Designing a minibinder against plant POP5

The starting design is a helical minibinder of 64 residues, modelled against the ribonuclease P/MRP protein subunit POP5 from Brassicaceae, or possibly one domain of it.

Target sequence: MVGFKNRYILIEVFLDPDKDLLGEGTPIILTKFNLSEAIKDSILVNFGECGLGSSLGSLEVKYVNPITKLCIVRSSRDDHRQVWSAMTLVRSIGNCPVILNLLYISGCIRACKATTLLCDKKKFEQQRKR

Starting binder: SMSKEEILERIKKYMKDIDAAEYLRRAVERGYMSKATLQQLLEVFEEVYEKEKKRKGGENESSN

The predicted pose of the binder on its target:
Amino acid sequence: MVGFKNRYILIEVFLDPDKDLLGEGTPIILTKFNLSEAIKDSILVNFGECGLGSSLGSLEVKYVNPITKLCIVRSSRDDHRQVWSAMTLVRSIGNCPVILNLLYISGCIRACKATTLLCDKKKFEQQRKR
Amino acid sequence: SMSKEEILERIKKYMKDIDAAEYLRRAVERGYMSKATLQQLLEVFEEVYEKEKKRKGGENESSN
Repeated sequence: MVGFKNRYILIEVFLDPDKDLLGEGTPIILTKFNLSEAIKDSILVNFGECGLGSSLGSLEVKYVNPITKLCIVRSSRDDHRQVWSAMTLVRSIGNCPVILNLLYISGCIRACKATTLLCDKKKFEQQRKR
Repeated sequence: SMSKEEILERIKKYMKDIDAAEYLRRAVERGYMSKATLQQLLEVFEEVYEKEKKRKGGENESSN
């Protein structure tokens, strides 16, 4: 009866959601590195050095789709609520204002990847219908 | 039951980063945040606060 030791968090990133604050500048290209740095900064600011220290060993951005902005982040089971809370509180990546929306959490990477593929498909179908 | 605004006000009491609080408020206004997400955030902050209070030795102050 051993539970999953990791959690995989699916998010959607909205780049530059308030154009009035930044004008119409080109948003950054979302990468594993810049997303990871933003998450770490948010954990530190909101939960302190203890929060960052406990989360850091298991924290990994597993997937970034730079077109659909869907991302998968791994954390430990014990820290996952703190990690996804910090992700919700990320307000910029690089110099680009953002909002991160949590879509799905699973202990199973396979389930998280399956959900990600469904969401990617829905976003592409919405684009075609326009 | 609590409104999104009431939940947000409680969350802000735990937040160390005022700029993050402002961004969260705007995300709520723009419709990016559900009440369920806000409630989960509040629960996490409450848990962290209680954990920090116990670690600082609040029990030792109560005992002689």

The binder lies against the target mainly through its second and third helices and nearby loops. Its Met15, Leu24 and Phe45 gather around target Leu89, while its Val44, Phe45 and Val48 cover target Phe47. Salt bridges join binder Asp17 to target Arg91, and binder Glu43 and Glu47 to target Arg81. All structures and binding changes here are computed, not measured.

1. What happens with T37E, in the binder's third helix? It is predicted to strengthen binding greatly. Threonine only grazes target Trp84 and Thr88, whereas the longer glutamate rests against Trp84. Elsewhere, binder Arg26 gains a salt bridge to target Asp16, binder Gln40 reaches target Arg81, and binder Leu41 meets target Leu89. The benefit may therefore reflect better seating overall. This candidate becomes the running best.

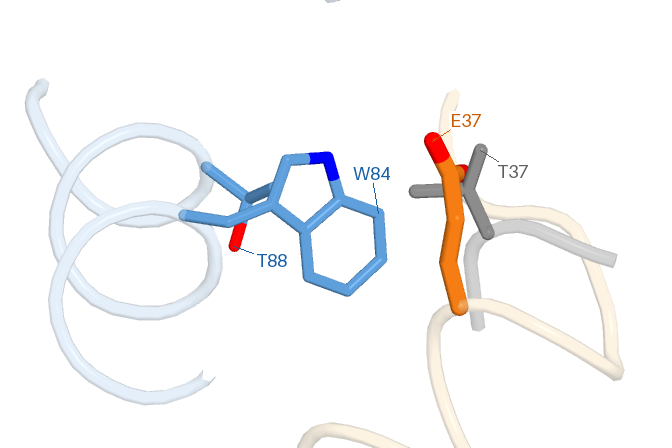
T37E beside target Trp84 and Thr88, with the old side chain gray, the new one orange and target residues blue. These views use one predicted model apiece and draw its polar contacts as dashes; a bond that most other predictions lack is treated as absent in the text.

2. How does R26Y, in the second helix, compare? It scores far below the running best. Binder Arg26 forms salt bridges with target Asp16 and Asp18, despite the like charge of target Lys19 nearby. With tyrosine, the binder cannot be placed reliably, which suggests that a neutral ring is a poor substitute beside this acidic loop.

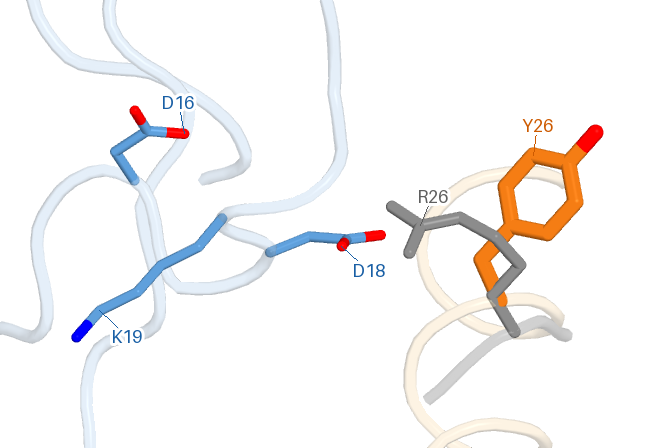
R26Y with target Asp16, Asp18 and Lys19.

3. What does the calculation make of M15Q + D19Q + E43D? It disfavors the set. Binder Met15 lies against target Leu89, but Gln15 merely brushes target Asn46. Binder Gln19 turns a faint contact with target Arg91 into a hydrogen bond, while the shorter Asp43 loses the salt bridge to target Arg81, as binder Gln40 also loses touch with it. The losses plausibly outweigh the gain, though no single substitution can be blamed.

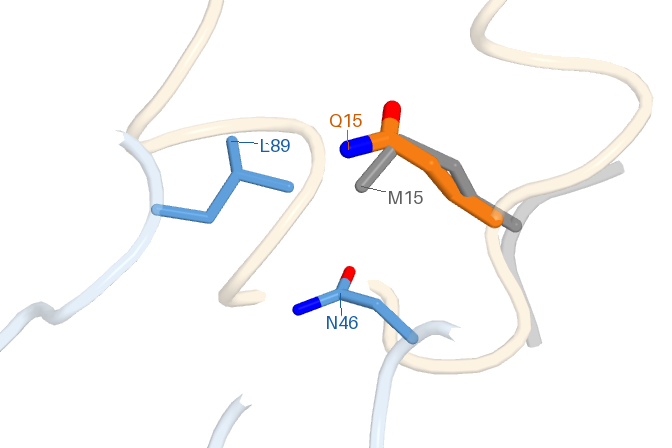
M15Q with target Asn46 and Leu89.

4. What follows from Y23Q, in the second helix? The substitution is predicted to weaken binding. The binder's tyrosine spans target Leu89 and Arg91, and glutamine keeps only the arginine. A broad ring probably covers the nonpolar leucine in a way that a slender polar side chain cannot.

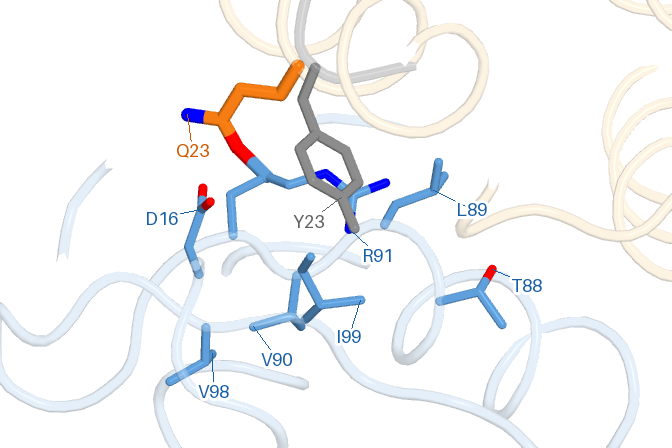
Y23Q among target Leu89, Arg91, Val98 and their neighbors.

5. Where does R26K + V48Y + E52K land? It falls far below the running best. Binder Tyr48 keeps valine's contact with target Phe47, adds Gly51 and Gln82, and hydrogen-bonds to the target backbone, as binder Tyr49 now does too. Yet binder Lys26 holds neither of arginine's salt bridges, and Lys52 loses a marginal contact with target Cys50. The lost bridges are a likely cost, but the three effects cannot be separated.

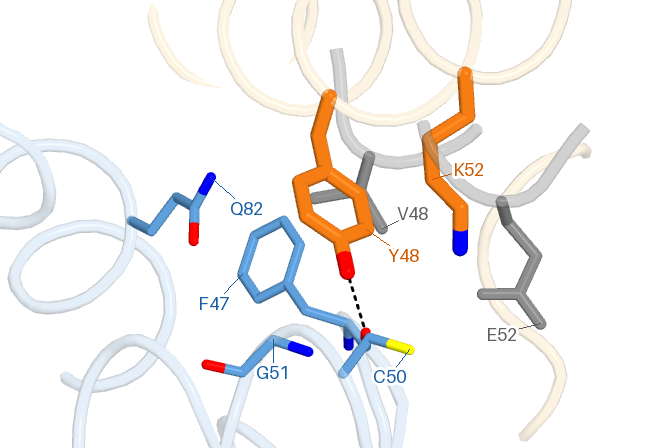
V48Y and E52K with target Phe47, Cys50, Gly51 and Gln82.

6. And D17A, in the loop before the second helix? It is predicted to destabilize the complex severely. Binder Asp17 sits against target Val45 and pairs with target Arg91. Alanine has neither the charge nor the reach, and the calculation finds no convincing arrangement for the two proteins. This aspartate appears to be an anchor.

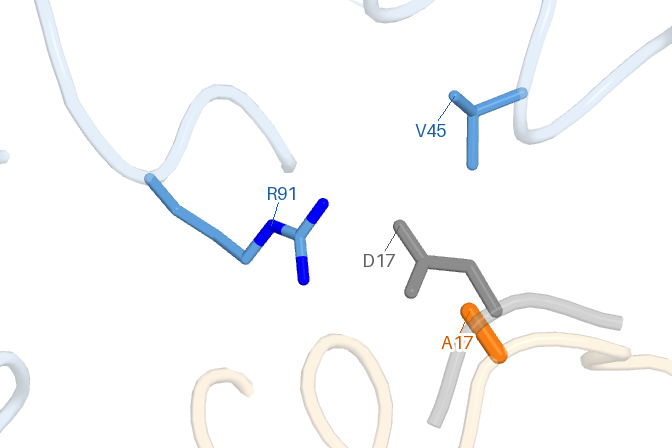
D17A with target Val45 and Arg91.

7. What is the effect of L41T, in the third helix? The candidate scores below the running best. Binder Leu41 touches target Ser85 and Leu89. Threonine stays against Ser85 and hydrogen-bonds to it, but leaves Leu89, and binder Asp17 slips away from target Val45. The new hydrogen bond apparently does not repay the lost nonpolar contact.

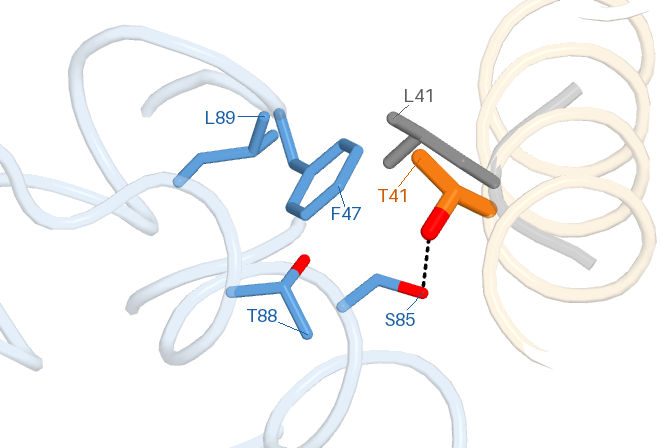
L41T with target Phe47, Ser85, Thr88 and Leu89.

8. How does Y23V fare? The calculation disfavors it. Like glutamine, valine at this binder position retains target Arg91 and loses Leu89. Binder Arg30 picks up target Pro17, while binder Gln40 lets go of target Arg81. Since polar and nonpolar replacements both fall short, tyrosine's size and shape seem to be what count.

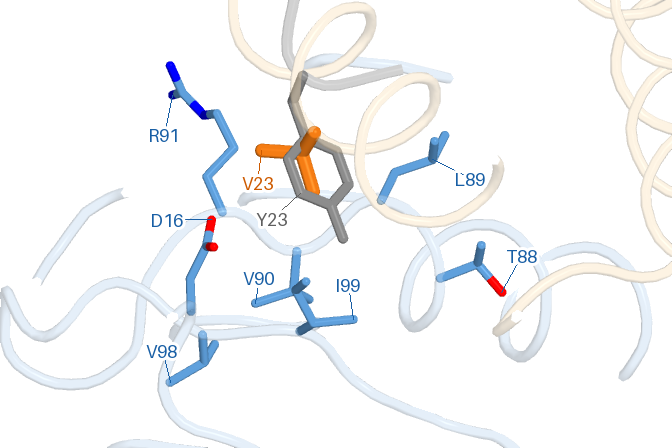
Y23V among target Leu89, Arg91, Val98 and their neighbors.

9. What comes of A20H, in the second helix? It is predicted to weaken binding. Binder Ala20 has only glancing contact with target Asn46 and Arg91. Histidine presses against target Leu89 and Arg91 and hydrogen-bonds to the Leu89 backbone. These added contacts do not explain the decline, although the ring may be too bulky for the space.

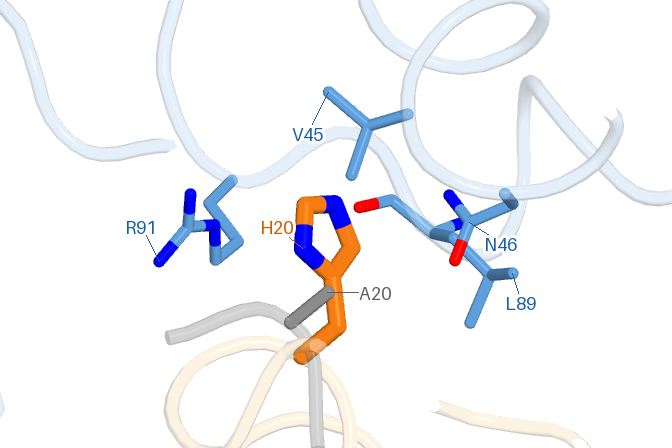
A20H with target Val45, Asn46, Leu89 and Arg91.

10. What about its neighbor, with D19A? This candidate is strongly disfavored. Binder Asp19 hardly meets target Arg91, yet with alanine there the complex has no dependable predicted structure. So faint a contact does not account for this. The aspartate may contribute attraction at a distance, or help stabilize the start of its own helix.

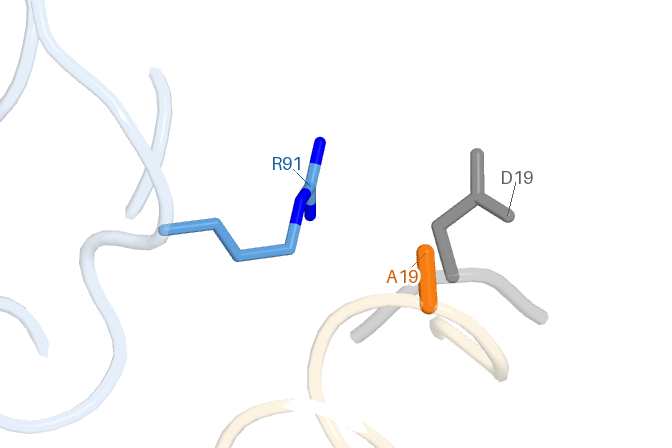
D19A with target Arg91.

11. How is R26W judged? It is predicted to destabilize the complex, though less than tyrosine at this position. The binder's tryptophan lies against target Asp18 and Ile99 but forms no salt bridges. Binder Leu41 also shifts from target Leu89 to Trp84, and binder Gln40 leaves target Arg81. The larger ring may recover something through surface contact, but neither aromatic residue matches arginine.

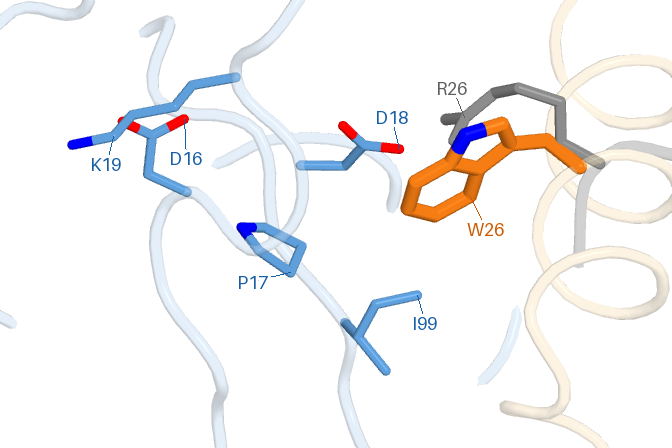
R26W with target Asp16, Pro17, Asp18, Lys19 and Ile99.

12. What does V44K + E47Q + E52D do along the third helix? It is predicted to weaken binding sharply. Binder Val44 normally nestles among target Phe47, Arg81, Gln82 and Ser85, binder Glu47 pairs with Arg81, and binder Glu52 skims target Cys50. The candidate cannot be positioned with any certainty. Adding a positive charge near Arg81 while removing a negative one is a plausible cause, though the individual effects are unknown.

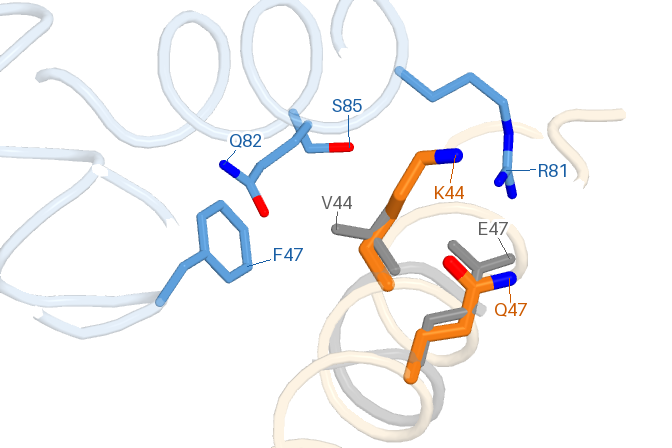
V44K and E47Q, laid onto the earlier design's pose, with target Phe47, Arg81, Gln82 and Ser85.

13. Where does R30F, in the second helix, stand? It scores far below the running best. Binder Arg30 makes a salt bridge to target Asp18, which phenylalanine cannot do, and no trustworthy binding arrangement emerges. As at binder position 26, the acidic loop seems to prefer arginine to a ring.

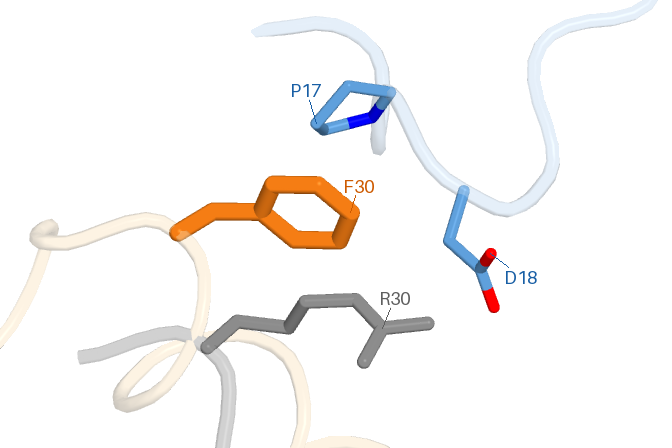
R30F with target Pro17 and Asp18.

14. What results from D17L + R30N + F45Y? The calculation disfavors it heavily. The substitutions remove the charges that pair binder Asp17 with target Arg91 and binder Arg30 with target Asp18. They also add a hydroxyl to binder Phe45, which sits against target Asn46, Phe47 and Leu89. The binder's placement becomes uncertain. Either lost charge might suffice, so we learn little about tyrosine itself.

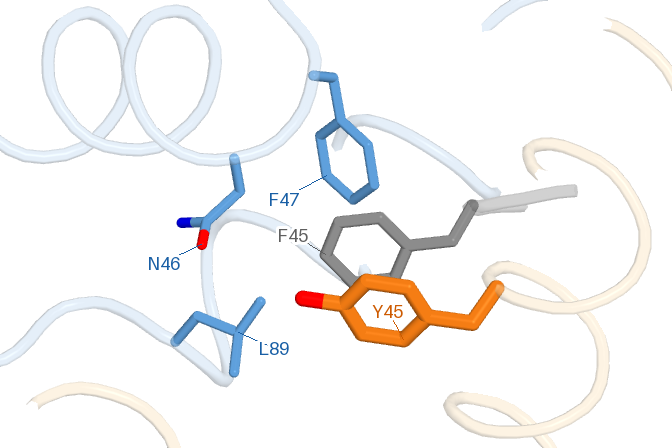
F45Y with target Asn46, Phe47 and Leu89.

15. What if the only substitution is F45H? It is predicted to destabilize the complex greatly. The binder's histidine keeps target Phe47 but loses Asn46 and Leu89. Phenylalanine spans two nonpolar target side chains here, and a smaller, more polar ring probably cannot do the same job.

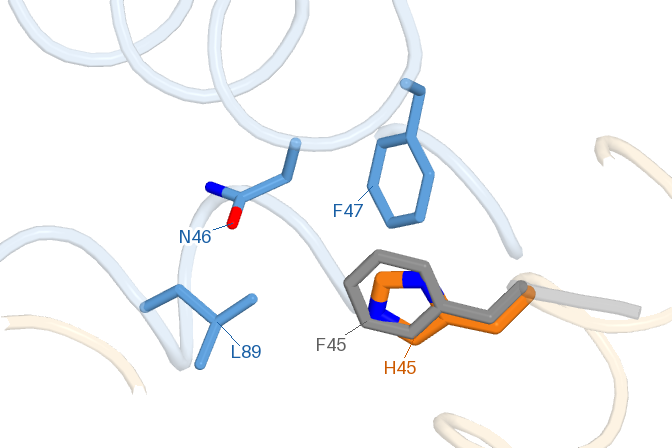
F45H with target Asn46, Phe47 and Leu89.

16. What does A20S bring? It scores far above the running best and takes its place. Like alanine, the binder's serine only lightly touches target Asn46 and Arg91, now brushing Val45 as well. The contacts at this stage do not explain so large a gain. Given the histidine result, a small side chain with a polar tip may suit this spot.

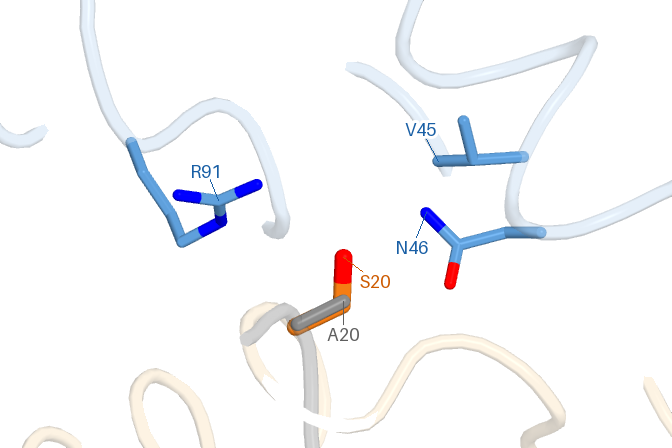
A20S with target Val45, Asn46 and Arg91.

17. How does A27L + Q40E + S62A compare? It is predicted to strengthen binding, and becomes the running best. Binder Leu27 reaches target Ile99, which alanine does not. Binder Glu40 keeps glutamine's contact with target Trp84 and adds a salt bridge to Arg81, while binder position 62 stays clear of the target. Binder Tyr23 gains a hydrogen bond to the target Val98 backbone and binder Arg30 gains target Asp16 and Pro17, although binder Val44 loses target Ser85. Leu27 and Glu40 are plausible contributors, but neither is tested alone.

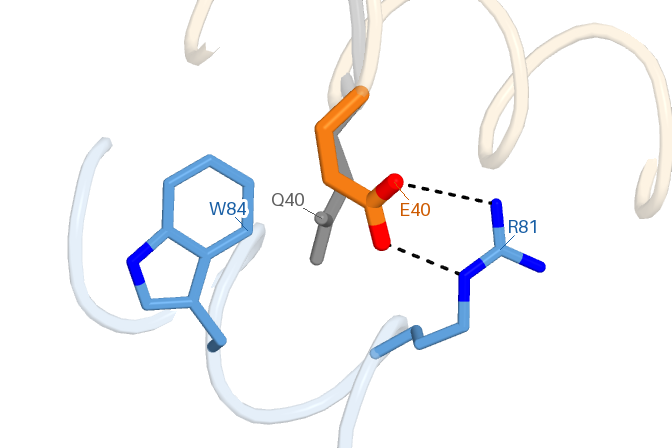
Q40E with target Arg81 and Trp84.

The best design overall carries A20S + A27L + T37E + Q40E + S62A and scores far above the start. In its confidently predicted interface, binder Ser20 hydrogen-bonds to target Asn46 and Arg91, and binder Asp19 forms a salt bridge with Arg91.

Final binder: SMSKEEILERIKKYMKDIDSAEYLRRLVERGYMSKAELQELLEVFEEVYEKEKKRKGGENEASN

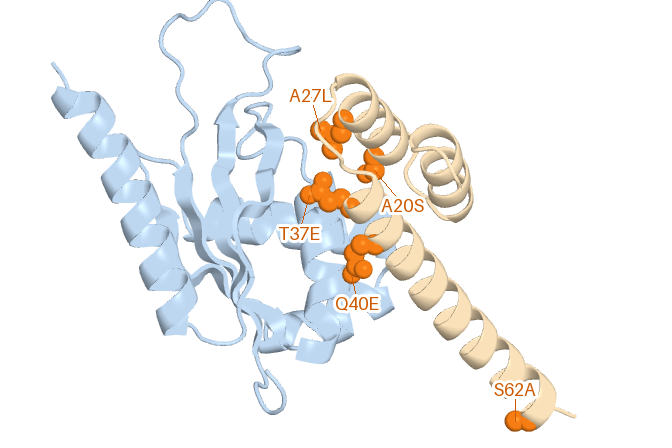
The whole final complex, with the target pale blue, the binder pale orange and side chains that differ from the start as orange spheres.

What, then, does this target want? The predictions favor nonpolar cover over target Phe47 and Leu89, with phenylalanine at binder position 45, leucine at 41 and tyrosine at 23. Binder Met15, Leu24, Val44 and Val48 complete that cover, and Leu27 meets target Ile99, though none of these is tested alone.

Around this core, the predictions favor complementary charge. Target Arg91 takes aspartates at binder positions 17 and 19, with a small, polar serine at 20. The target loop bearing Asp16 and Asp18 takes arginines at binder positions 26 and 30. Target Arg81 is met by glutamates at binder positions 40, 43 and 47, on evidence from combined substitutions, and target Trp84 by a glutamate at binder position 37.

The calculation disfavors stripping those charges, replacing the arginines with rings, putting histidine at binder position 20, or shrinking the side chains that reach target Leu89, even in exchange for a new hydrogen bond.